Designing a nanobody against RsfS

The target is the ribosomal silencing factor RsfS from Pseudomonadota.

Target sequence: MSFVSEAENPLVLPANLSPAEVLAAVVKALEDKKAVDVVTLDLAGRTPLADFMVIATGNSDRQVKALADAVEEATRDMGIKGMRPEGLTTCHWVLMDLGDVIVHLFLPEARQFYNLEKLWTAPASEAFEADQ

Starting nanobody, numbered sequentially along the chain: QVQLVESGGGLVQAGGSLRLSCAASGRLKLILVIGWFRQAPGKERESVAAIDWWVGNTHYADSVKGRFTISRDNSKNTVYLQMNSLKPEDTAVYYCAALVPQPDSDPPLKVYWGQGTQVTVSS

Computed backbone of the complex, before any changes:
């Protein structure tokens, strides 16, 4: 049996919670904690994997942590459970999968460096070699 | 975390066409970009085309622009490389690759590679 599992505590979403309500709570939480350059991408018609992507910047690892905590608290208060942020050890880049909403939180340098337009033209070859 | 399976390679006459497929599975929400790379004997692996997984922006190497088209079918989690007007110099093993964040790692990115599919273009 081929098995690929990313979590042992599956994400639990309340039955009547709309993607737009989740998005609004996420954006409010980020703004309340002074996130910089908050960008929302509407993914409707582009992918079935999520409805929105939110990208934001914190100016320090402490602020990135505070941003992540605020988003987690706000969405937990809405009844979303089982979400496991990735990247909290360093807080240089934090990824939060909230089901219908995907959140990326960056330090400024990480956000600039991982610009998607740049990632494929050079960095994949270097990542393949692992020593660059 | 992410697995990639290529298909569609084979032998084709110059001027012909092939369509390569890259089926992705696993933690699909981690993928940032899917790309096609190729490596001819005695040469370094080179980028061919890439597509942003979420919004669909595309990029092409100059050597294939106008002849190759990258696209995706999100209902099948599959990225395609349509190769038209093939030339003998397109002969290579073609690899699909996924760029994935690993936020607490150094570097905080990982490339997952498929096993490759041979494309041979005869004169």
């Amino acid at each position: 049996m081929s098995f690929v599992s990313e979590a042992e505590n599956p994400l639990v979403l309340p039955a009547n919670l709309s993607p737009a309500e989740v998005l609004a709570a996420v954006v409010k939480a980020l703004e309340d904690k002074k996130a910089v350059d908050v960008v929302t991408l509407d993914l409707a018609g582009r992918t079935p994997l999520a409805d929105f992507m939110v990208i934001a910047t914190g100016n320090s690892d402490r602020q990135v942590k505070a941003l992540a905590d605020a988003v987690e608290e706000a969405t937990r208060d809405m009844g979303i459970k089982g979400m496991r942020p990735e990247g909290l050890t360093t807080c240089h880049w934090v990824l939060m999968d909230l089901g219908d909403v995907i959140v990326h939180l960056f330090l400024p340098e990480a956000r600039q460096f991982y610009n998607l337009e740049k990632l494929w033209t050079a960095p994949a070859s270097e990542a393949f070699e692992a020593d660059q | 975390q992410v697995q990639l399976v290529e298909s569609g390679g084979g032998l084709v006459q110059a001027g012909g066409s092939l369509r390569l497929s890259c089926a992705a599975s696993g933690r699909l929400k981690l993928i940032l970009v899917i790309g096609w790379f190729r490596q001819a004997p005695g040469k370094e692996r080179e980028s061919v085309a890439a597509i942003d997984w979420w919004v669909g922006n595309t990029h092409y190497a100059d050597s294939v622009k106008g002849r190759f088209t990258i696209s995706r079918d999100n209902s099948k989690n599959t990225v395609y490389l349509q190769m038209n007007s093939l030339k003998p110099e397109d002969t290579a093993v073609y690899y699909c690759a996924a760029l994935v964040p690993q936020p607490d790692s150094d570097p905080p990115l990982k490339v997952y590679w498929g096993q490759g599919t041979q494309v041979t273009v005869s004169s």

All structures and outcomes here are computed, not measured, with each change judged by how a predictive model rates the interface.

Q: The first candidate changes the binder's isoleucine 34 to valine, tryptophan 54 to leucine and aspartate 106 to proline. Only Trp54, in CDR2, has steady contacts, lying against target Leu43, Thr47, Leu49 and Met53. What happens?

A: Predicted binding is weaker, so the starting design remains the parent sequence. Leu54 no longer reaches target Met53, Val34 only grazes the target, and Pro106 makes no lasting contact. Leucine may underfill this hydrophobic patch, though the substitutions are not tested separately.

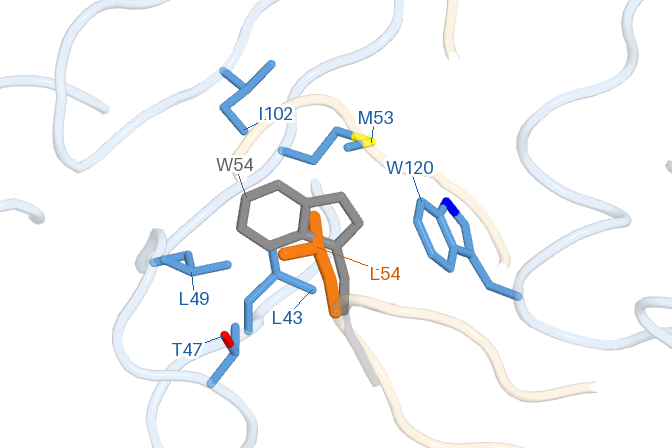
Tryptophan 54 to leucine near target Leu43, Leu49 and Met53, with the old binder overlaid on the new pose, the old side chain gray, the new one orange and target residues blue. Here and below, any dashes link polar atoms that lie close in one sampled model; the discussion ignores those that don't recur across predictions.

Q: What about valine 55 to leucine with proline 107 to asparagine? The backbone of binder Val55 hydrogen-bonds to target Arg46, while Pro107 in CDR3 has no steady partner.

A: Predicted affinity increases, and this candidate becomes the parent sequence. Leu55 trades the hydrogen bond for packing against target Arg46, whose long carbon stem can suit an aliphatic neighbor. Asn107 finds no partner, so any contribution from it is probably indirect.

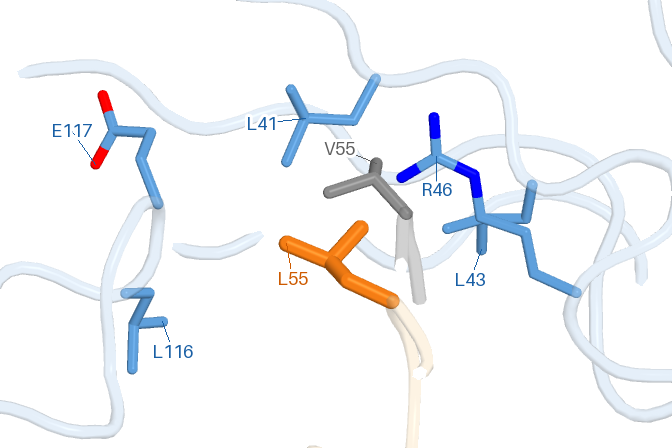
Valine 55 to leucine, near target Leu43, Arg46 and Glu117.

Q: Binder Asp52 just brushes target Leu119, and Pro103 rests on target Trp93. How do aspartate 52 to tyrosine and proline 103 to glycine fare?

A: The pair is predicted to be strongly deleterious and is dropped. The model cannot place the binder reliably, so contacts offer no explanation. Tyrosine might crowd the interface, or glycine might loosen CDR3.

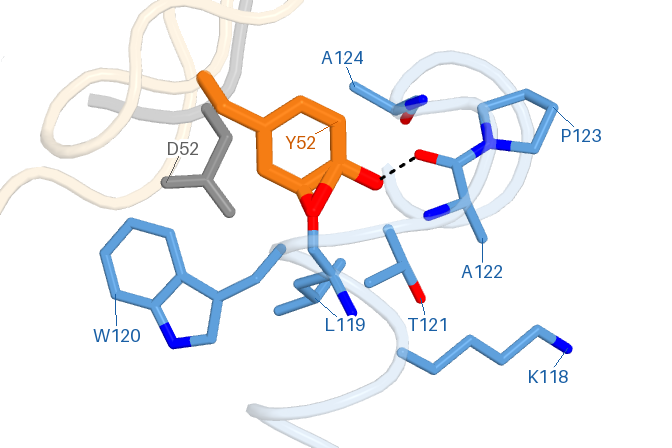
Aspartate 52 to tyrosine, with target Leu119, Trp120 and Ala124.

Q: Next come arginine 27 to leucine and aspartate 104 to isoleucine. Binder Arg27, in CDR1, forms a salt bridge with target Glu86, and Asp104 hydrogen-bonds to target Thr89 and Thr90. What follows?

A: Predicted binding is much weaker, and neither is kept. Leu27 lies against target Ser2, while Ile104 scarcely reaches target Thr90. Hydrocarbon side chains can supply neither the salt bridge nor the aspartate's side-chain hydrogen bonds, a likely reason for the decline.

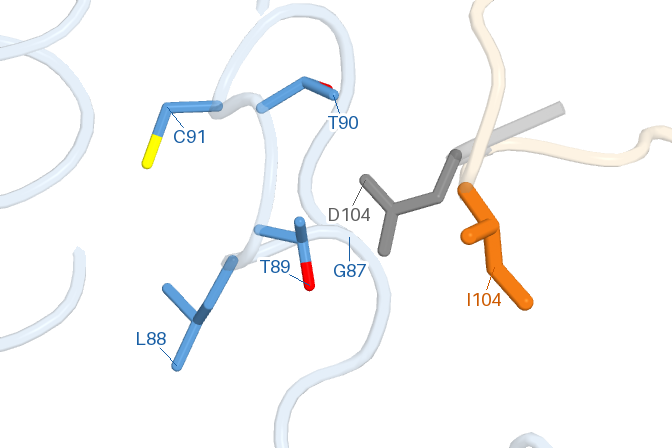
Aspartate 104 to isoleucine, beside target Gly87, Thr89 and Thr90.

Q: Binder Val33 sits against target Leu119 and Phe128, and Pro108 against target Trp93 and Tyr114. What do valine 33 to leucine and proline 108 to threonine do?

A: Predicted affinity decreases sharply, leaving the parent sequence in place. Leu33 shifts to target Trp120, and Thr108 has no steady contact. Proline's ring stacks well on aromatic faces, so its loss plausibly matters, as may the shift at 33.

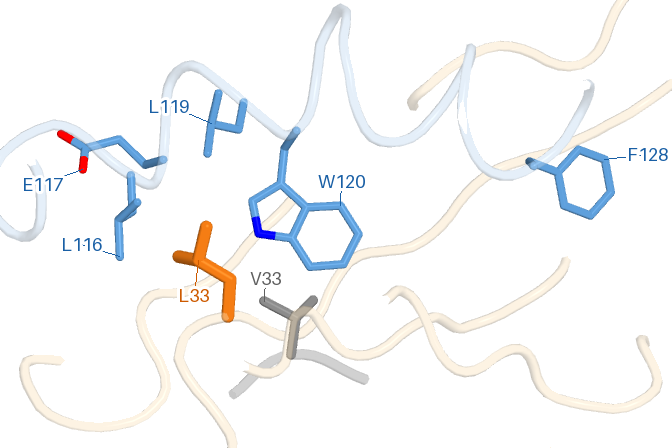
Valine 33 to leucine, among target Leu119, Trp120 and Phe128.

Q: Suppose the substitutions are arginine 27 to tyrosine and aspartate 104 to serine. The old residues again engage target Glu86 and the target's Thr89 and Thr90, respectively. What is the result?

A: This candidate is predicted to be deleterious and is set aside. Tyr27 hydrogen-bonds to target Asp97, and Ser104 to the backbone of target Gly87. Short, uncharged serine may be an incomplete replacement for a carboxylate, but the salt bridge at 27 is gone too.

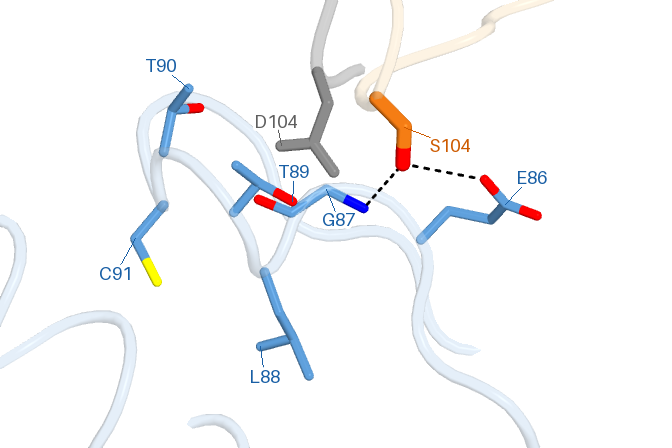
Aspartate 104 to serine, beside the target stretch from Glu86 to Cys91.

Q: What if arginine 27 to tyrosine comes with alanine 50 to methionine? Binder Arg27 pairs with target Glu86, whereas Ala50 has no steady contact.

A: The combination is predicted to be neutral, and the parent sequence stays. Tyr27 meets target Phe3 and Asp97, and Met50 reaches target Trp120 and Phe128. Either tyrosine is tolerated, which would implicate serine in the previous candidate, or methionine's packing offsets its cost.

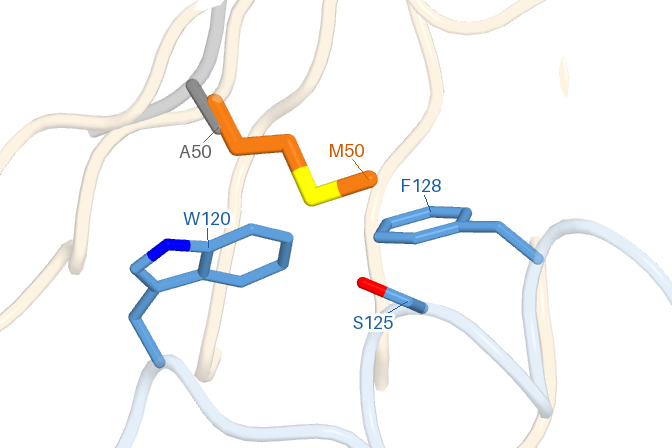
Alanine 50 to methionine, with target Trp120, Ser125 and Phe128.

Q: Now consider arginine 27 to lysine, lysine 29 to arginine and leucine 55 to lysine. Binder Arg27 pairs with target Glu86, and Leu55 leans on target Arg46. Binder Lys29 forms a salt bridge with target Asp97 and hydrogen-bonds to the target backbone at Leu49 and Gly99. How does this go?

A: Predicted binding is far weaker, and all are discarded. Lys27 loses the salt bridge, while Arg29 keeps its polar bonds but stops packing on target Leu49. Lys55 lies against target Leu43 and Trp120, probably poor company for a charge.

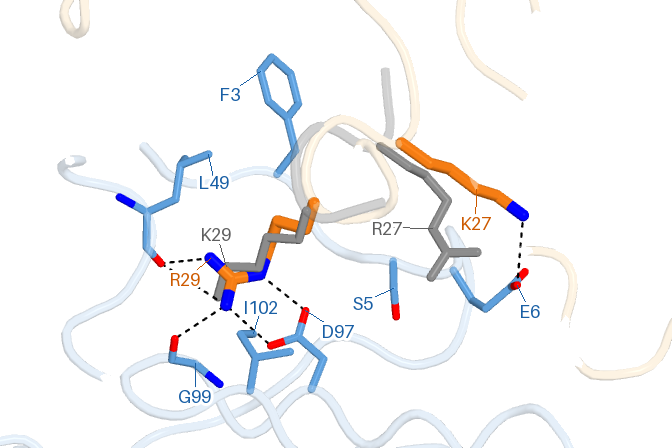
Arginine 27 to lysine and lysine 29 to arginine, with target Glu6, Leu49, Asp97 and Gly99.

Q: Binder Ala50 has no steady partner, and Pro101 touches target Trp93. What comes of alanine 50 to leucine with proline 101 to alanine?

A: The pair is predicted to be beneficial and joins the parent sequence. Leu50 reaches target Phe128, and Ala101 still touches target Trp93. Added hydrophobic contact may help, although methionine reached the same ring without a net gain. Binder Asp104 also shifts its hydrogen bonds toward target Gly87 and Leu88, so CDR3 may contribute.

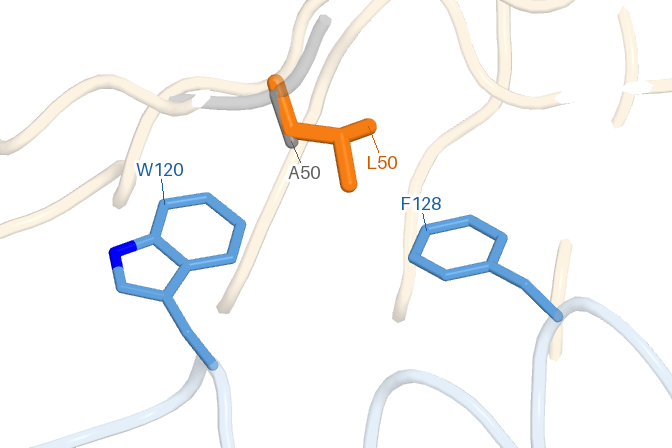
Alanine 50 to leucine, near target Trp120 and Phe128.

Q: In this parent sequence, Leu30 touches target Leu95, and Leu55 touches target Arg46 and Glu117. What do leucine 30 to proline and leucine 55 to tyrosine bring?

A: Predicted affinity decreases, so the candidate is dropped. Pro30 still meets target Leu95, and Tyr55 spreads over target Leu41, Met53 and Glu117, but binder Asn74 loses its contact with target Pro48. The ring may displace its neighbors, or proline may strain CDR1.

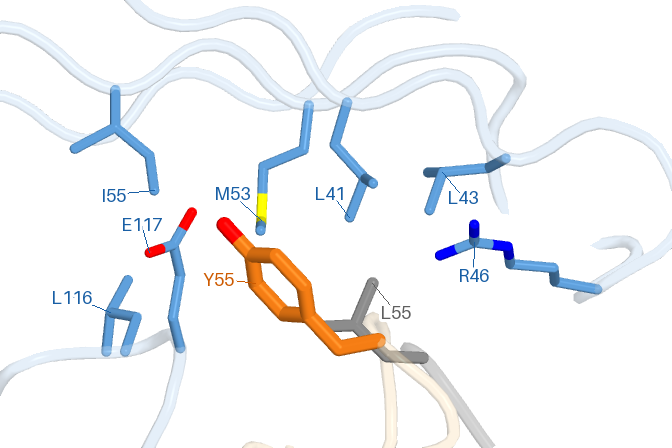
Leucine 55 to tyrosine, among target Leu41, Arg46, Met53 and Glu117.

Q: Take leucine 30 to arginine, leucine 55 to isoleucine and valine 111 to threonine. The leucines have the contacts just described, and binder Val111 lies against target Phe128 and Asp131. What changes?

A: Predicted binding is stronger, and all three are carried forward. Arg30 keeps target Leu95 while adding a salt bridge to target Glu86. Ile55 both packs against target Arg46 and hydrogen-bonds to it through the backbone. Thr111 retains target Phe128 and hydrogen-bonds to the backbone of target Glu129. Each seems to add a polar bond while preserving packing, though none can be credited alone.

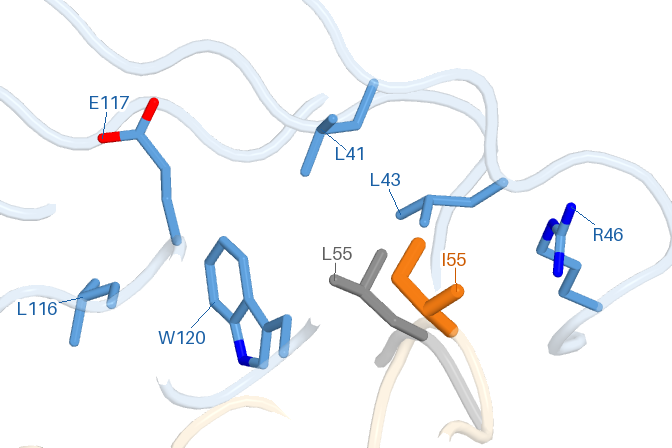
Leucine 55 to isoleucine, near target Leu43, Arg46 and Trp120.

Q: How about tryptophan 54 to tyrosine, isoleucine 55 to tryptophan and proline 103 to isoleucine? Binder Trp54 now extends from its original patch to target Ile102 and Trp120. Ile55 holds target Arg46, and Pro103 touches target Glu86, Trp93 and Leu95.

A: A large decrease in predicted affinity rules these out. Tyr54 loses target Leu49 and Trp120, Ile103 loses target Glu86, and Trp55 adds target Leu41, Leu43 and Trp120. Extra bulk at 55 apparently cannot make up for the losses, and may itself disturb the fit.

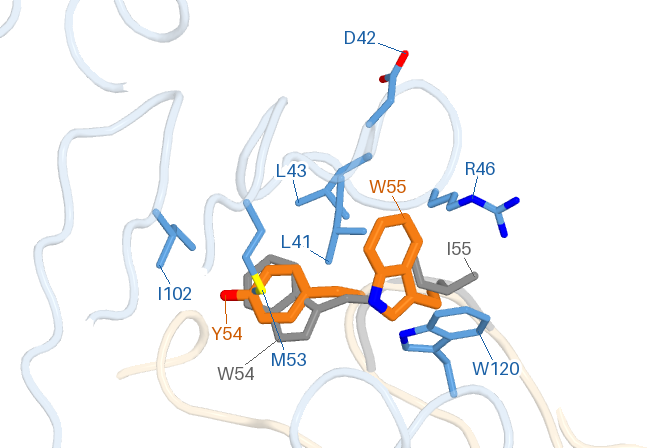
Tryptophan 54 to tyrosine and isoleucine 55 to tryptophan, with target Leu43, Arg46, Met53 and Trp120.

Q: Binder Ala97 touches target Phe128. Binder Asp104 now forms a salt bridge with target Arg84 and hydrogen-bonds to target Gly87, despite the like charge of target Glu86 nearby. What of alanine 97 to phenylalanine with aspartate 104 to histidine?

A: They are predicted to be strongly deleterious and are not retained. Phe97 only skims target Ala124, and His104 loses both polar bonds. Binder Val33 also parts from target Pro123 and Phe128, suggesting that the new ring at 97 pushes the target's tail aside.

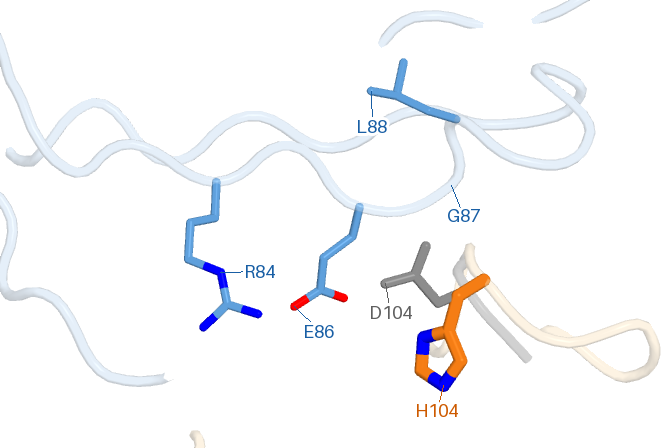
Aspartate 104 to histidine, beside target Arg84, Glu86 and Gly87.

Q: Binder Pro103 rests on target Glu86, Trp93 and Leu95, and Asn107 now hydrogen-bonds to target Glu129. What happens with proline 103 to tyrosine and asparagine 107 to aspartate?

A: Predicted binding is much weaker, so the parent sequence stands. Tyr103 keeps those neighbors and adds target His104, but Asp107 loses the hydrogen bond and sits near target Asp131. Repulsion from this acidic tail is a plausible cause, as is losing proline's rigidity.

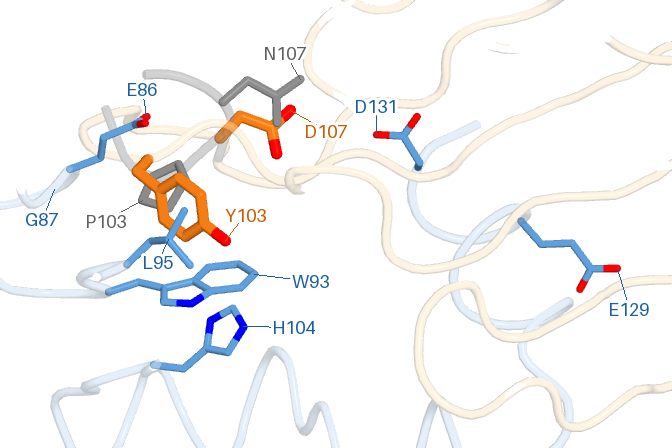
Proline 103 to tyrosine and asparagine 107 to aspartate, with target Trp93, Leu95, Glu129 and Asp131.

Q: What about lysine 29 to arginine with arginine 30 to leucine? Binder Lys29 pairs with target Asp97 between target Leu49 and Ile102, and Arg30 engages target Glu86 and Leu95.

A: Predicted affinity decreases greatly, and both are rejected. Arg29 keeps its polar bonds but loses packing on target Leu49 and Ile102, while Leu30 gives up the salt bridge. Arginine's broad tip may fit position 29 less well than lysine's, though the lost charge at 30 could matter as much.

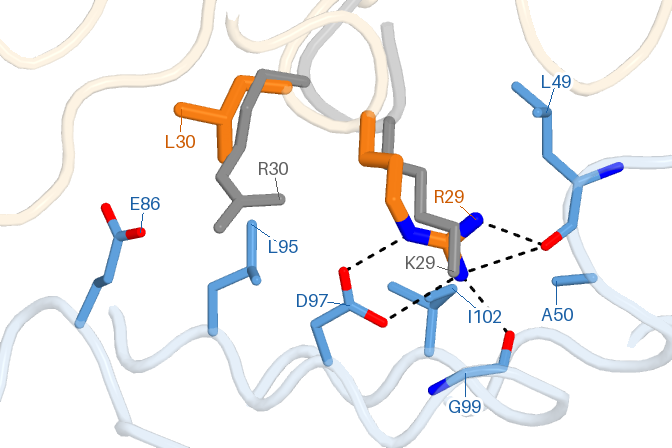
Lysine 29 to arginine and arginine 30 to leucine, with target Leu49, Glu86, Asp97 and Ile102.

Q: Binder Asp52 now lies against target Trp120, and Ala97 against target Phe128. How do aspartate 52 to leucine and alanine 97 to glycine perform?

A: This candidate is predicted to be markedly deleterious and is dropped. Leu52 touches target Leu119, Trp120 and Ala124, but Gly97 hardly reaches target Phe128, and binder Phe37 loses target Ser125. Removing the methyl at 97 or changing the packing at 52 may unsettle the tail.

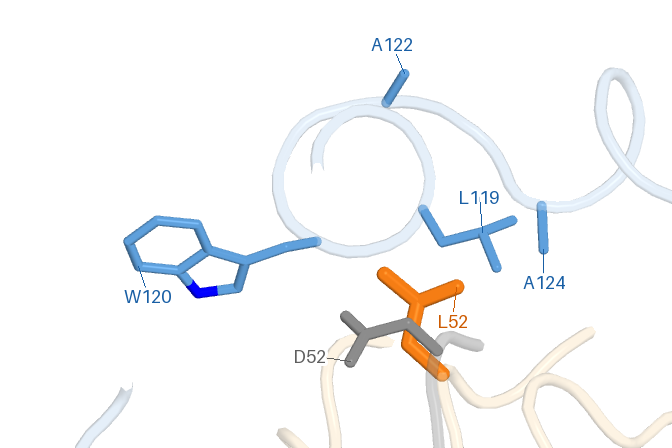
Aspartate 52 to leucine, among target Leu119, Trp120 and Ala124.

The best design is the parent sequence formed by the eleventh candidate. It differs from the start at Arg30, Leu50, Ile55, Ala101, Asn107 and Thr111, and its predicted binding is far stronger, with a confidently modelled interface.

Final sequence: QVQLVESGGGLVQAGGSLRLSCAASGRLKRILVIGWFRQAPGKERESVALIDWWIGNTHYADSVKGRFTISRDNSKNTVYLQMNSLKPEDTAVYYCAALVAQPDSDNPLKTYWGQGTQVTVSS

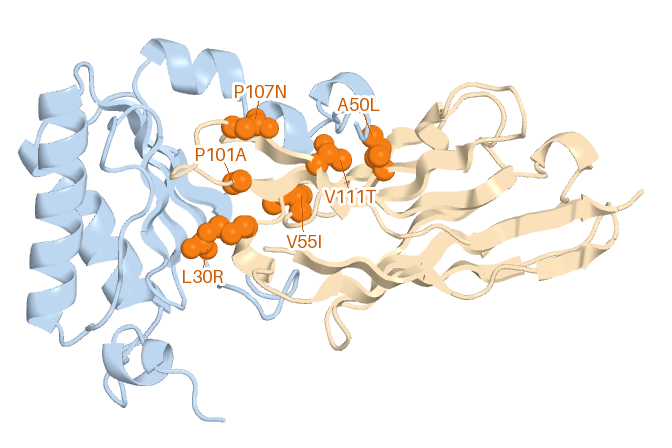
The whole final complex, with the target pale blue, the binder pale orange and side chains that differ from the start as orange spheres.

What does RsfS want from a binder? With the caution that substitutions were always tried in groups, the predictions favor positive charge in CDR1: Lys29 against target Asp97, and Arg30 and, less certainly, Arg27 against target Glu86. In CDR2 they favor Trp54 across the hydrophobic patch around target Leu49 and Met53, with a medium aliphatic residue at 55 beside target Arg46, which also bonds to binder Arg72 and Asn74.

In CDR3, the predictions favor Pro103, Pro108 and Leu109 around target Trp93, and Asp104 near target Arg84 and Gly87. Target Phe128 appears best surrounded by binder Val33, Phe37, Leu50, Ala97 and Leu99, with neutral polar Asn107 and Thr111 meeting target Glu129.

The predictions argue against smaller residues at 54, lysine or aromatics at 55, arginine at 29, negative charge at 107, and replacing Asp52, Ala97, Pro103, Asp104 or Pro108.